# Fitting an antibody to an acidic helical face of bacteriohemerythrin

This site on bacteriohemerythrin, a bacterial protein, mixes aspartates and glutamates with nonpolar side chains along neighboring helices. Covering nonpolar surface is generally favorable, but stripping water from carboxylates is costly, and the antibody Fv studied here must balance the two. All structures and binding changes come from a computational model that evaluates predicted interfaces, and none is measured.

Target: MQQKYINWDEKFSVHVEIIDSQHKKLFESINTLLQLMEKEIIIEDLEEILDDMFDYFDYHFSSEEKLIKKHPEFEHHRQRHLEFINNVKEYNNKFLAKDPEIIAEKMFVFLSEWLQNHILREDRYSFDYLQKHNLLKDEA

Starting Fv: VH: EVQLVESGGGLVQPGGSLRLSCAASGFTFEFYPMHWVRQAPGKGLEWVAYINLYDGSISYADSVKGRFTISADTSKNTAYLQMNSLRAEDTAVYYCARGTLFVDYRILFRYWGQGTLVTVSS VL: DIQMTQSPSSLSASVGDRVTITCRASQSISNYLAWYQQKPGKAPKLLIYSASKLQSGVPSRFSGSGSGTDFTLTISSLQPEDFATYYCQQTSYLPATFGQGTKVEIK

A model of the two together, with the target as the first chain:
């Protein structure tokens, strides 16, 4: 297996503790896919991991969107979350009835790349703006 | 945190109609097929219908084909079962259930709603 | 359609007893079998999937075995909360089909 674990680094911080905590949890969850691929994959185990992770993405997007909705480009950022949902649907359709190893590998590559790029390009931009303009005071 | 809540059950005369709703929360509704499973009083479980939100595919048990219609509204995270031409043998508790992520592999129900009672009686 | 036949339809047992319920499929379903527990007025709860894999949060006293056409649910030491009706279900083909149920009652 040539995939590497994704590691948290300060460059991913958006300087909002609850969001950084959720991002770290997502890094950990995505890395669980790589751990699963170290042995023969049972499709039900893969499904359980993906179910838990997708349910956590839903929770995370809801949390994040509450905090960023005052950003002038909020709808652009929310559109990226909707594109994530559509990409997952497309991968599932494309890989129906495939080998669990193939599903796990493709999902790991997609999720690890999407999350890291989304944090660096969208989340940091949005939260830097909100902090500069003191727009995060209403979150608890 | 996955929750499914059925509503719309009640008493209806034979030949009547009823629409059931299954409100979903705590998960991305579009990722999972939704099923209806029913249980007549004192009897076992009978699968009724499913809708796959990935590709729009729909299937029905033979006992309800042509009379029941499953649908979903992703903007409301809600699945529906429209029941027409109701018969006494349709009397049951109707559960909605979240299907599996990989529908081609398994038809498995990890999450169920509480059920809603439909009584078809003169 | 695949028919699922459970045996027995009911049984009486005491707390601490070992309970065994069987399920037979009308054709081979490999290991594509689930077991559910249902208490009166409640929805079914998944216990076992893939014949022998324990669902998260289910006590280890529940176990499943079998493949092909013959399957078994075992409760190694029955607890007061285990008095319920148990259903098997083949998970391989539509329509999903369930056994008729096995009611486990207090002796």
């Amino acid at each position: 297996m040539q995939q590497k674990y994704i590691n948290w680094d300060e460059k991913f911080s958006v300087h909002v503790e609850i969001i950084d905590s959720q991002h770290k949890k997502l890094f950990e969850s995505i890395n669980t896919l790589l751990q699963l691929m170290e042995k023969e994959i049972i499709i039900e185990d893969l499904e359980e991991i993906l179910d838990d992770m997708f349910d956590y993405f839903d929770y995370h997007f809801s949390s994040e969107e509450k905090l960023i909705k005052k950003h002038p480009e909020f709808e652009h950022h929310r559109q990226r979350h909707l594109e994530f949902i559509n990409n997952v649907k497309e991968y599932n359709n494309k890989f129906l009835a495939k080998d669990p190893e193939i599903i796990a590998e493709k999902m790991f590559v997609f999720l690890s790349e999407w999350l890291q790029n989304h944090i660096l390009r969208e989340d940091r931009y949005s939260f830097d703006y909100l902090q500069k303009h003191n727009l995060l005071k209403d979150e608890a | 945190e996955v929750q499914l809540v059925e509503s719309g059950g009640g008493l209806v005369q034979p030949g009547g109609s009823l629409r059931l709703s299954c409100a979903a929360s705590g998960f991305t509704f579009e990722f999972y097929p939704m099923h209806w499973v029913r249980q007549a009083p004192g009897k076992g479980l009978e699968w009724v219908a499913y809708i796959n939100l990935y590709d729009g595919s729909i299937s029905y048990a033979d006992s309800v084909k042509g009379r029941f219609t499953i649908s979903a509204d992703t903007s409301k995270n809600t699945a529906y079962l429209q029941m027409n031409s109701l018969r006494a043998e349709d009397t049951a508790v109707y559960y909605c259930a979240r299907g599996t992520l990989f529908v081609d592999y398994r038809i498995l129900f990890r999450y169920w709603g509480q059920g809603t009672l439909v009584t078809v009686s003169s | 359609d695949i028919q699922m036949t459970q045996s027995p339809s009911s049984l009486s047992a005491s707390v601490g007893d070992r309970v065994t319920i069987t399920c037979r499929a009308s054709q081979s379903i490999s290991n594509y079998l689930a077991w559910y527990q249902q208490k009166p007025g409640k929805a079914p709860k998944l216990l076992i999937y893939s014949a022998s894999k324990l669902q998260s949060g289910v006590p280890s006293r529940f176990s499943g075995s079998g493949s092909g056409t013959d399957f078994t649910l075992t409760i190694s030491s029955l607890q007061p909360e285990d008095f319920a009706t148990y259903y098997c279900q083949q998970t391989s083909y539509l329509p999903a089909t369930f056994g008729q149920g096995t009611k486990v009652e207090i002796k």

Binder residues are marked HC (heavy chain) or LC (light chain), and unmarked residues belong to the target. Numbering is sequential along each chain. Each candidate is built on, and compared with, the template, meaning the best design so far.

## Candidate 1

HC L53Q with HC T100N is expected to reduce affinity greatly. In the template, HC Leu53 grazes Lys89 and HC Thr100 rests against Glu47. The candidate cannot be placed reliably, so its contacts offer no explanation. The starting Fv remains the template.

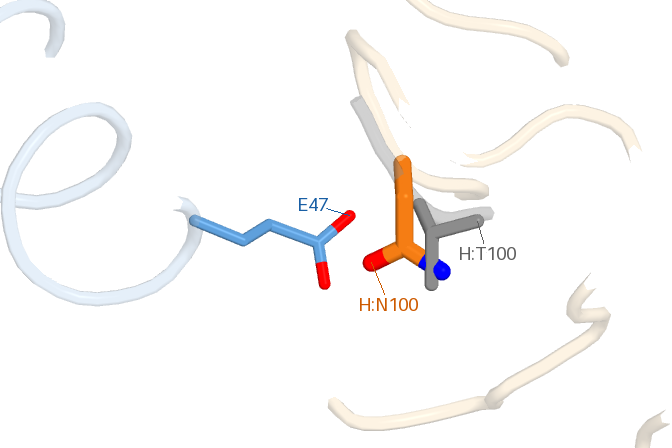
HC T100N overlaid on the template's pose, with the old side chain gray, the new one orange and target Glu47 blue. Each close-up shows one of several predicted models, with close polar atoms joined by dashes; a bond that most other predictions lack is treated as absent in the text.

## Candidate 2

With HC Y105F and HC R110D, computed binding goes down sharply. HC Tyr105 originally touches Ile43 and hydrogen-bonds to the Lys98 backbone, while HC Arg110 forms a salt bridge with Asp51. The new pose is uncertain. Losing the hydroxyl or putting a carboxylate near Asp51 could each hurt, and neither replacement is kept.

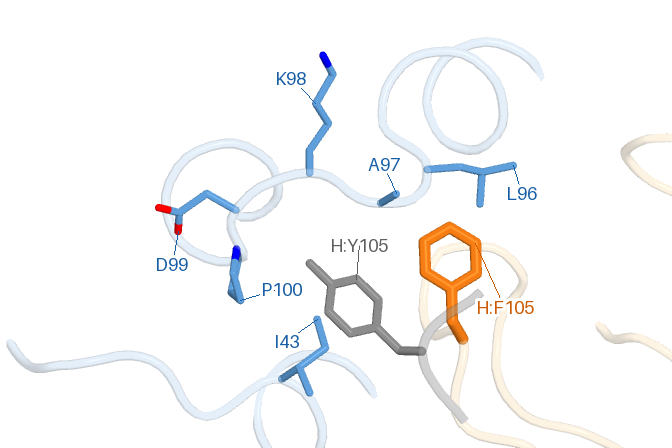
HC Y105F overlaid on the template's pose, near target Ile43 and Lys98.

## Candidate 3

HC T28L together with HC T100R is expected to enhance affinity. In CDR-H1, HC Thr28 meets only Ile85, whereas the longer leucine also reaches Phe54 and Asp58. In CDR-H3, HC Arg100 keeps the Glu47 contact and adds salt bridges to Glu44 and Glu47. Either nonpolar coverage or charge pairing could account for the gain. Both replacements enter the template.

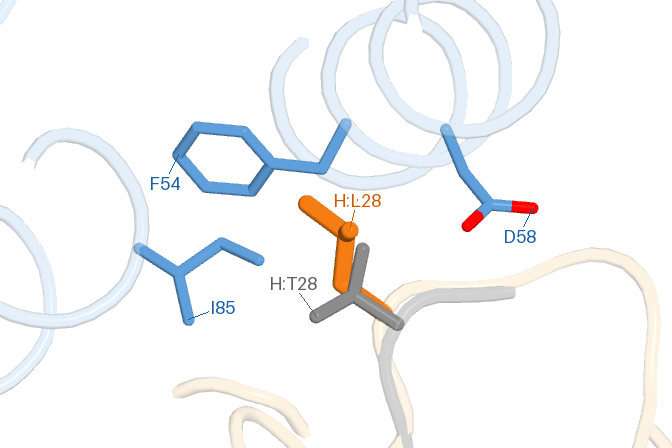
HC T28L with target Phe54, Asp58 and Ile85.

## Candidate 4

Computed binding falls steeply with HC R106Y. HC Arg106 only brushes Ile43 and Glu44, and the tyrosine finds no lasting partner. Nearby, HC Leu101 loses its contact and backbone hydrogen bond with Glu47. The arginine may support the loop's shape or offset the local negative charge, and it stays.

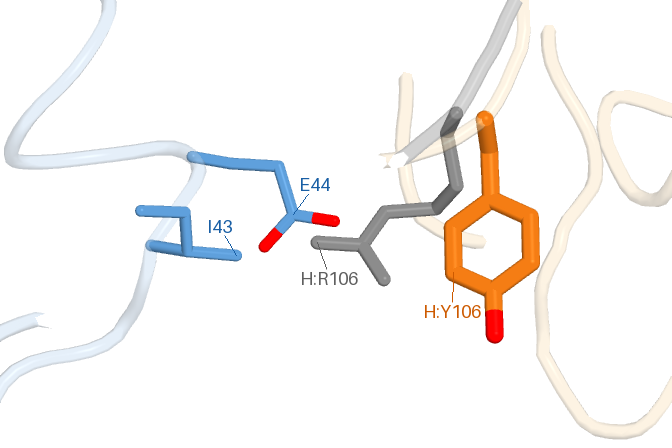
HC R106Y with target Ile43 and Glu44.

## Candidate 5

With LC S56R, computed binding goes up. The serine in CDR-L2 hydrogen-bonds to Glu48. Arginine lies along that glutamate and forms salt bridges with it and Asp52, so its added reach and positive charge appear to suit this acidic stretch of helix. The replacement is carried forward.

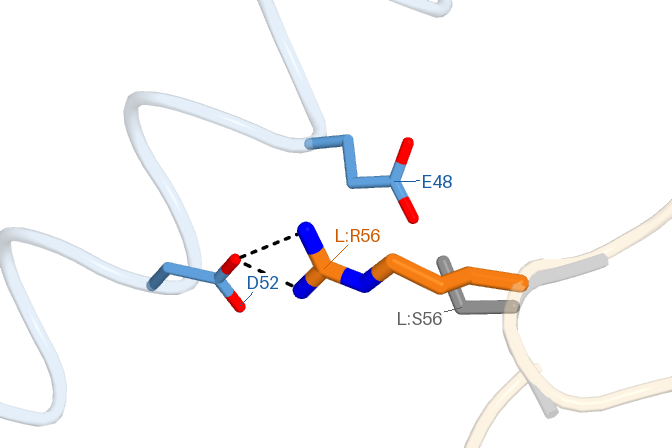
LC S56R with target Glu48 and Asp52.

## Candidate 6

Combining HC L101F and LC S50R is expected to reduce affinity substantially. HC Leu101 sits against Glu47, Leu50 and Phe54; phenylalanine keeps Phe54 but moves toward Ile85, Val88 and Lys89. LC Arg50 trades the serine's Glu44 hydrogen bond for an Asp45 salt bridge and contact with Glu48. The Fv shifts, pulling HC Leu28 off Phe54 and Asp58, which suggests that the added bulk fits the original pose poorly. The template stands.

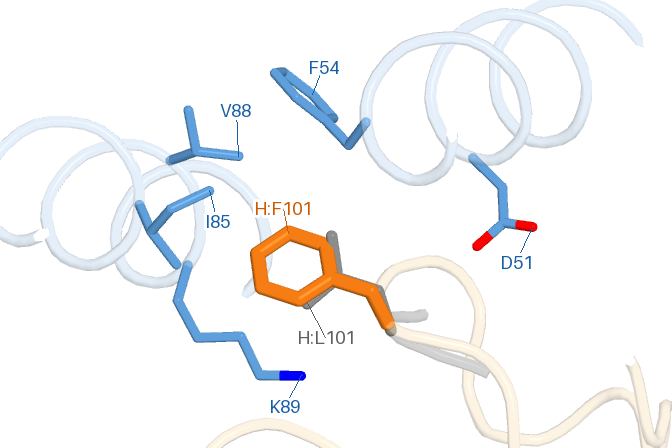
HC L101F, with the old binder overlaid on the new pose, near target Phe54, Ile85, Val88 and Lys89.

## Candidate 7

Computed binding rises sharply with HC F31I and HC D104G. HC Ile31 retains the phenylalanine's contacts with Phe54, Val88 and Lys89, gives up Ile85, and gains a backbone hydrogen bond to Asn92. HC Gly104 keeps little of the aspartate's contact with Leu96. Meanwhile HC Phe102 leaves Leu46 and gains Asn92 and Phe95, and HC Leu101 releases Glu47.

A smaller hydrophobic side chain may let CDR-H1 settle closer, while glycine removes a negative charge and may let CDR-H3 adjust. Their contributions cannot be separated, and both join the template.

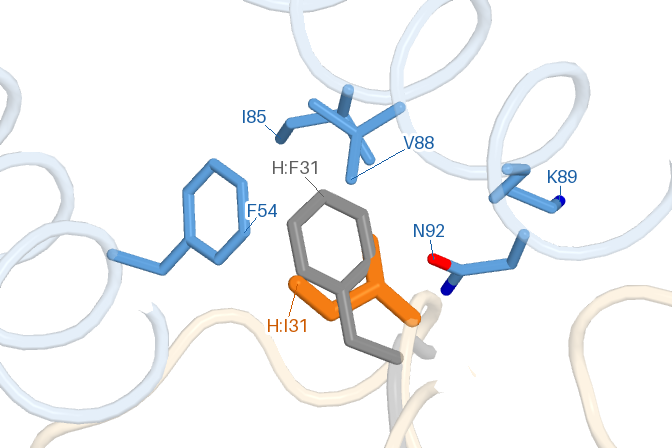
HC F31I with target Phe54, Ile85, Val88, Lys89 and Asn92.

## Candidate 8

HC L28R plus LC R56S sends computed binding far down. The reversion to serine removes the charge that pairs with Glu48 and Asp52, and HC Arg28 puts a charge where leucine covers Phe54 and Ile85. Both could be costly, though no dependable pose confirms this. The template is unchanged.

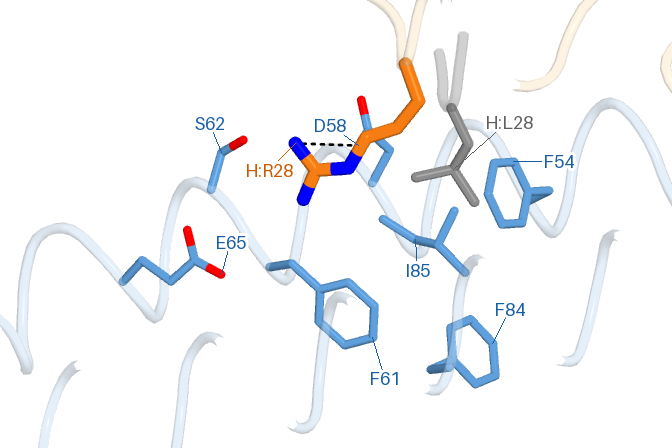
HC L28R with target residues including Phe54, Asp58 and Ile85.

## Candidate 9

HC R100A leaves computed binding about the same. Alanine gives up the salt bridges to Glu44 and Glu47 and scarcely reaches the latter. However, HC Arg106 now pairs with both glutamates, and HC Arg110 with Asp51. Neighboring arginines seem to compensate, so a prominent salt bridge need not be essential. The template retains HC Arg100.

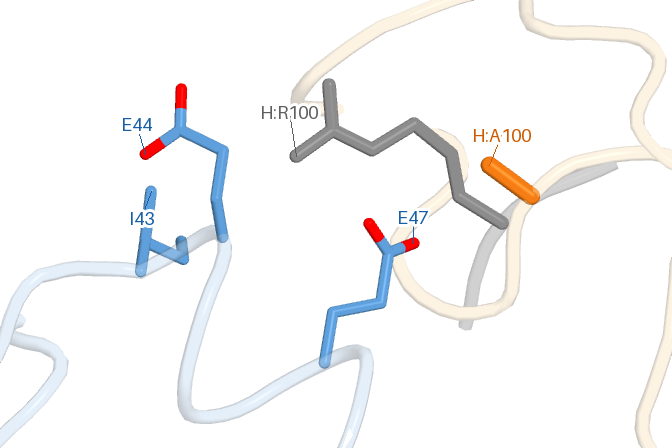
HC R100A with target Ile43, Glu44 and Glu47.

## Candidate 10

HC L101W is expected to reduce affinity severely. The leucine nestles against Leu50 and Phe54, whereas the tryptophan candidate has no trustworthy pose. Taken with the phenylalanine in candidate 6, this suggests too little room for an aromatic ring. Leucine stays.

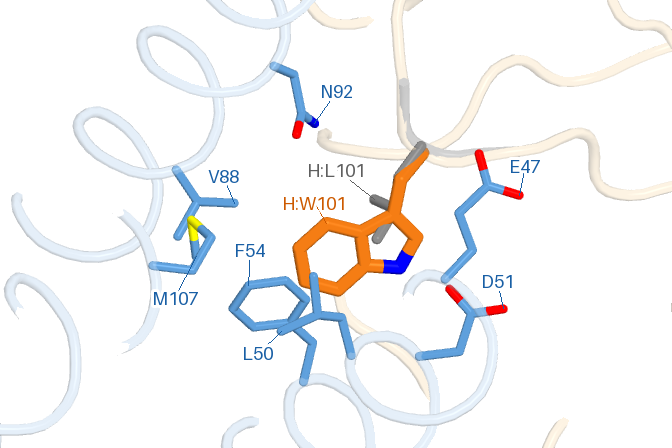
HC L101W overlaid on the template's pose, near target Leu50, Phe54 and Val88.

## Candidate 11

With HC G26L and HC Y54H, computed binding drops a long way. HC Leu26 makes fuller contact with Asp58 than glycine does. HC His54 keeps the tyrosine's contacts with Lys89 and Asn93 but loses Asn92. The HC Ile31 hydrogen bond to Asn92 and the HC Arg98 salt bridge to Asp51 also disappear. These losses plausibly outweigh the new contacts, and the pair is discarded.

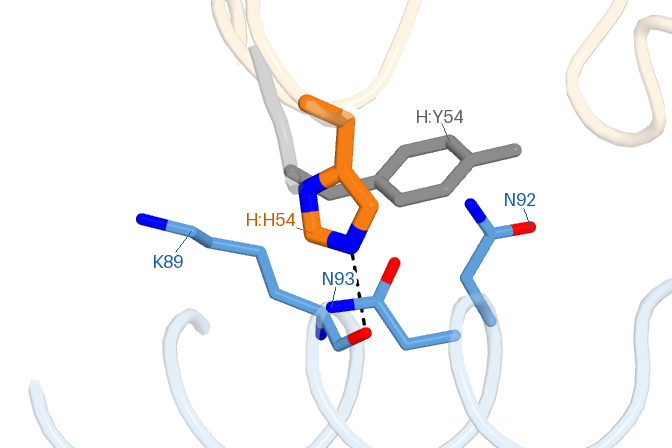
HC Y54H with target Lys89, Asn92 and Asn93.

## Candidate 12

Pairing HC F27L with LC S50G is expected to reduce affinity greatly. HC Leu27 touches Asp58 and Ile85 but lacks the phenylalanine's backbone hydrogen bond to Asp58. LC Gly50 has no hydroxyl to offer Glu44. The Fv moves and HC Ile31 loses Phe54 and Asn92, so one or both original residues may help position the binder. Both are retained.

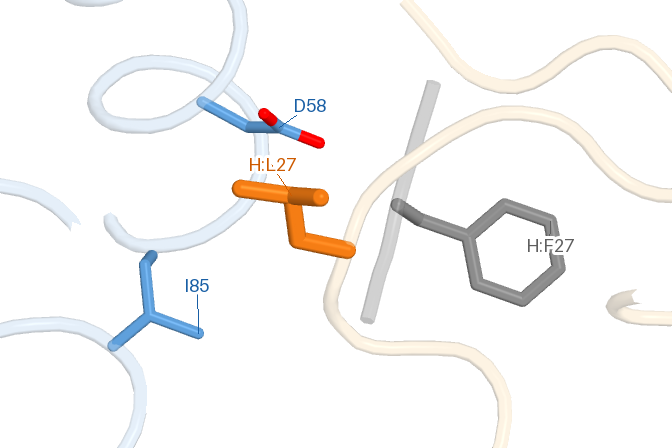
HC F27L, with the old binder overlaid on the new pose, near target Asp58 and Ile85.

## Candidate 13

Computed binding goes far down when HC F27L accompanies HC Y54K. The backbone hydrogen bond to Asp58 again disappears, and HC Lys54 merely skims Asn92 and Asn93 in a displaced pose. Lysine lacks the tyrosine's flat surface and may be repelled by Lys89, although either replacement could drive the loss. Neither is adopted.

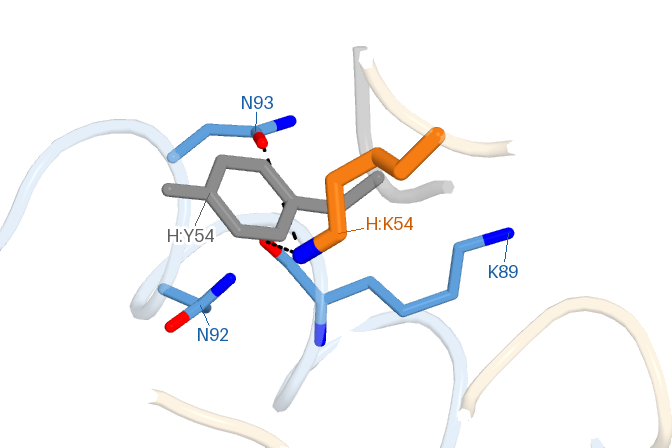
HC Y54K with target Lys89, Asn92 and Asn93.

## Candidate 14

HC R98N brings a large fall in computed binding. HC Arg98 forms salt bridges with Asp51 and Asp55, one helical turn apart. The candidate's placement is unresolved, but a short, neutral asparagine is unlikely to serve these carboxylates as well. The template keeps arginine.

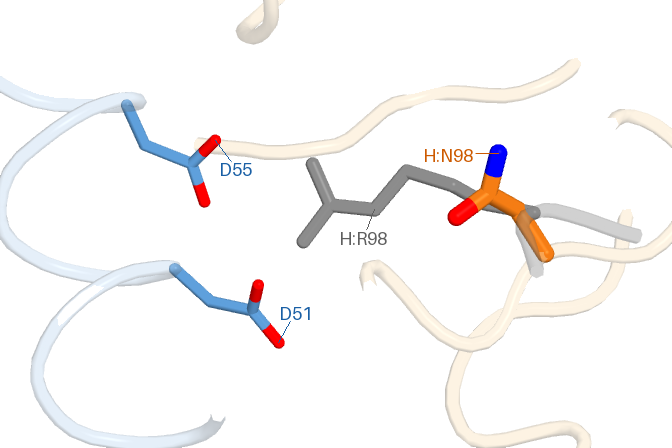
HC R98N overlaid on the template's pose, near target Asp51 and Asp55.

## Candidate 15

HC Y32F with LC Y49V is expected to reduce affinity. HC Phe32 still touches Asp51, and LC Val49 in the framework still touches Glu44, but the tyrosines' hydrogen bonds to Asp51 and Asp45 are gone. HC Arg98 also loses its Asp51 salt bridge. Covering carboxylates without supplying donors is a likely cost, and both tyrosines stay.

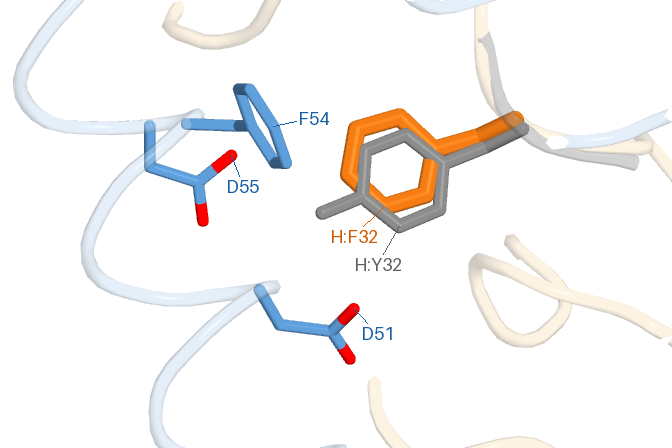
HC Y32F with target Asp51, Phe54 and Asp55.

## Candidate 16

With HC L28S and LC R56Y, computed binding goes down steeply. Of the leucine's contacts, HC Ser28 preserves only a faint one with Ile85. LC Tyr56 leaves Glu48 and Asp52 for target Asp55, Tyr56 and Tyr59 as the Fv repositions. The new contacts apparently cannot repay the lost nonpolar coverage and charge pairing. The template holds.

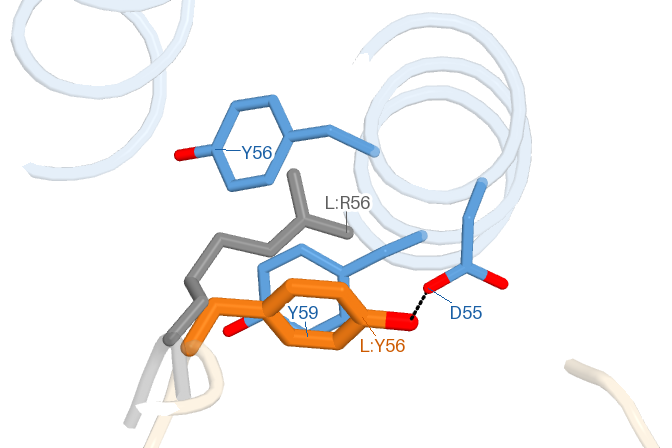
LC R56Y, with the old binder overlaid on the new pose, near target Asp55, Tyr56 and Tyr59.

## Candidate 17

HC L28R alongside HC Y32D is expected to reduce affinity sharply. Arginine replaces the leucine covering Phe54 and Ile85, while aspartate turns a hydrogen-bond partner of Asp51 into a like charge. Both are plausible mismatches, but the pose is too uncertain to tell. Neither is carried forward.

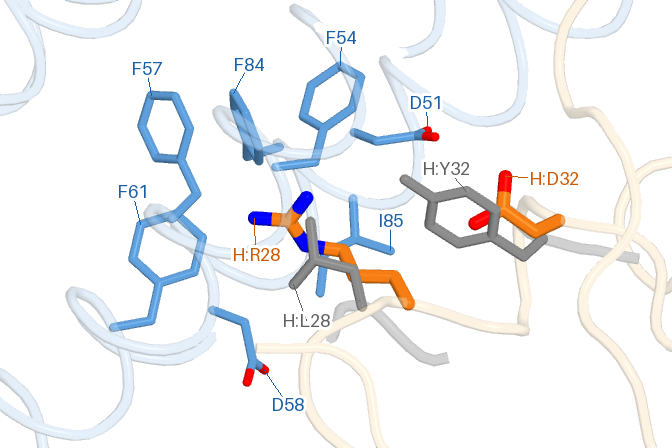
HC L28R and HC Y32D overlaid on the template's pose, near target Asp51, Phe54, Asp58 and Ile85.

## The final design

Candidate 7 is the best overall, carrying HC T28L, HC F31I, HC T100R, HC D104G and LC S56R. Its interface is predicted with confidence, and its computed binding is far above that of the starting Fv.

Final Fv: VH: EVQLVESGGGLVQPGGSLRLSCAASGFLFEIYPMHWVRQAPGKGLEWVAYINLYDGSISYADSVKGRFTISADTSKNTAYLQMNSLRAEDTAVYYCARGRLFVGYRILFRYWGQGTLVTVSS VL: DIQMTQSPSSLSASVGDRVTITCRASQSISNYLAWYQQKPGKAPKLLIYSASKLQRGVPSRFSGSGSGTDFTLTISSLQPEDFATYYCQQTSYLPATFGQGTKVEIK

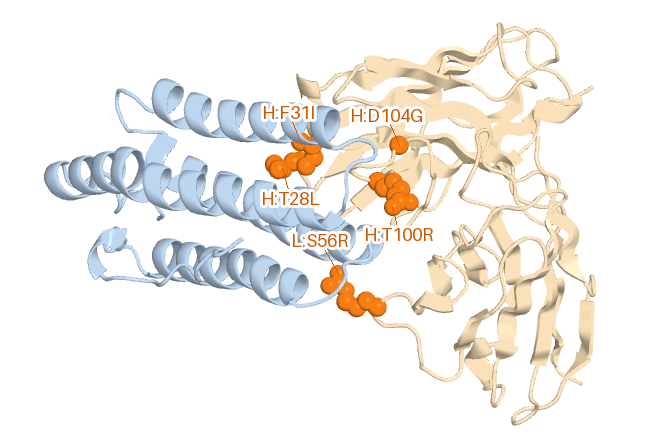
The final complex, with the target pale blue, the binder pale orange and side chains that differ from the start as orange spheres.

## What the target wants from a binder

Along the acidic helix, the predictions favor long cationic side chains and hydrogen-bond donors. The clearest cases are HC Arg98 facing Asp51 and Asp55, and LC Arg56 facing Glu48 and Asp52. HC Arg106 matters despite little direct contact, whereas HC Arg100 tolerates alanine. Paired replacements also support keeping the hydroxyls of HC Tyr32, LC Tyr49 and LC Ser50.

Around target Phe54, the favored design uses medium-sized aliphatic side chains: HC Leu28, HC Ile31 and HC Leu101. HC Phe102 covers Leu50, Phe95 and Ile103, HC Tyr54 lies over Lys89, Asn92 and Asn93, and the HC Phe27 backbone engages Asp58. The largest predicted gain belongs jointly to HC Ile31 and HC Gly104.

The predictions argue against aromatic bulk at HC position 101. Less directly, they disfavor charged or small polar residues at HC position 28, acidic residues facing Asp51, and new contacts that come at the price of displacing the rest of the interface.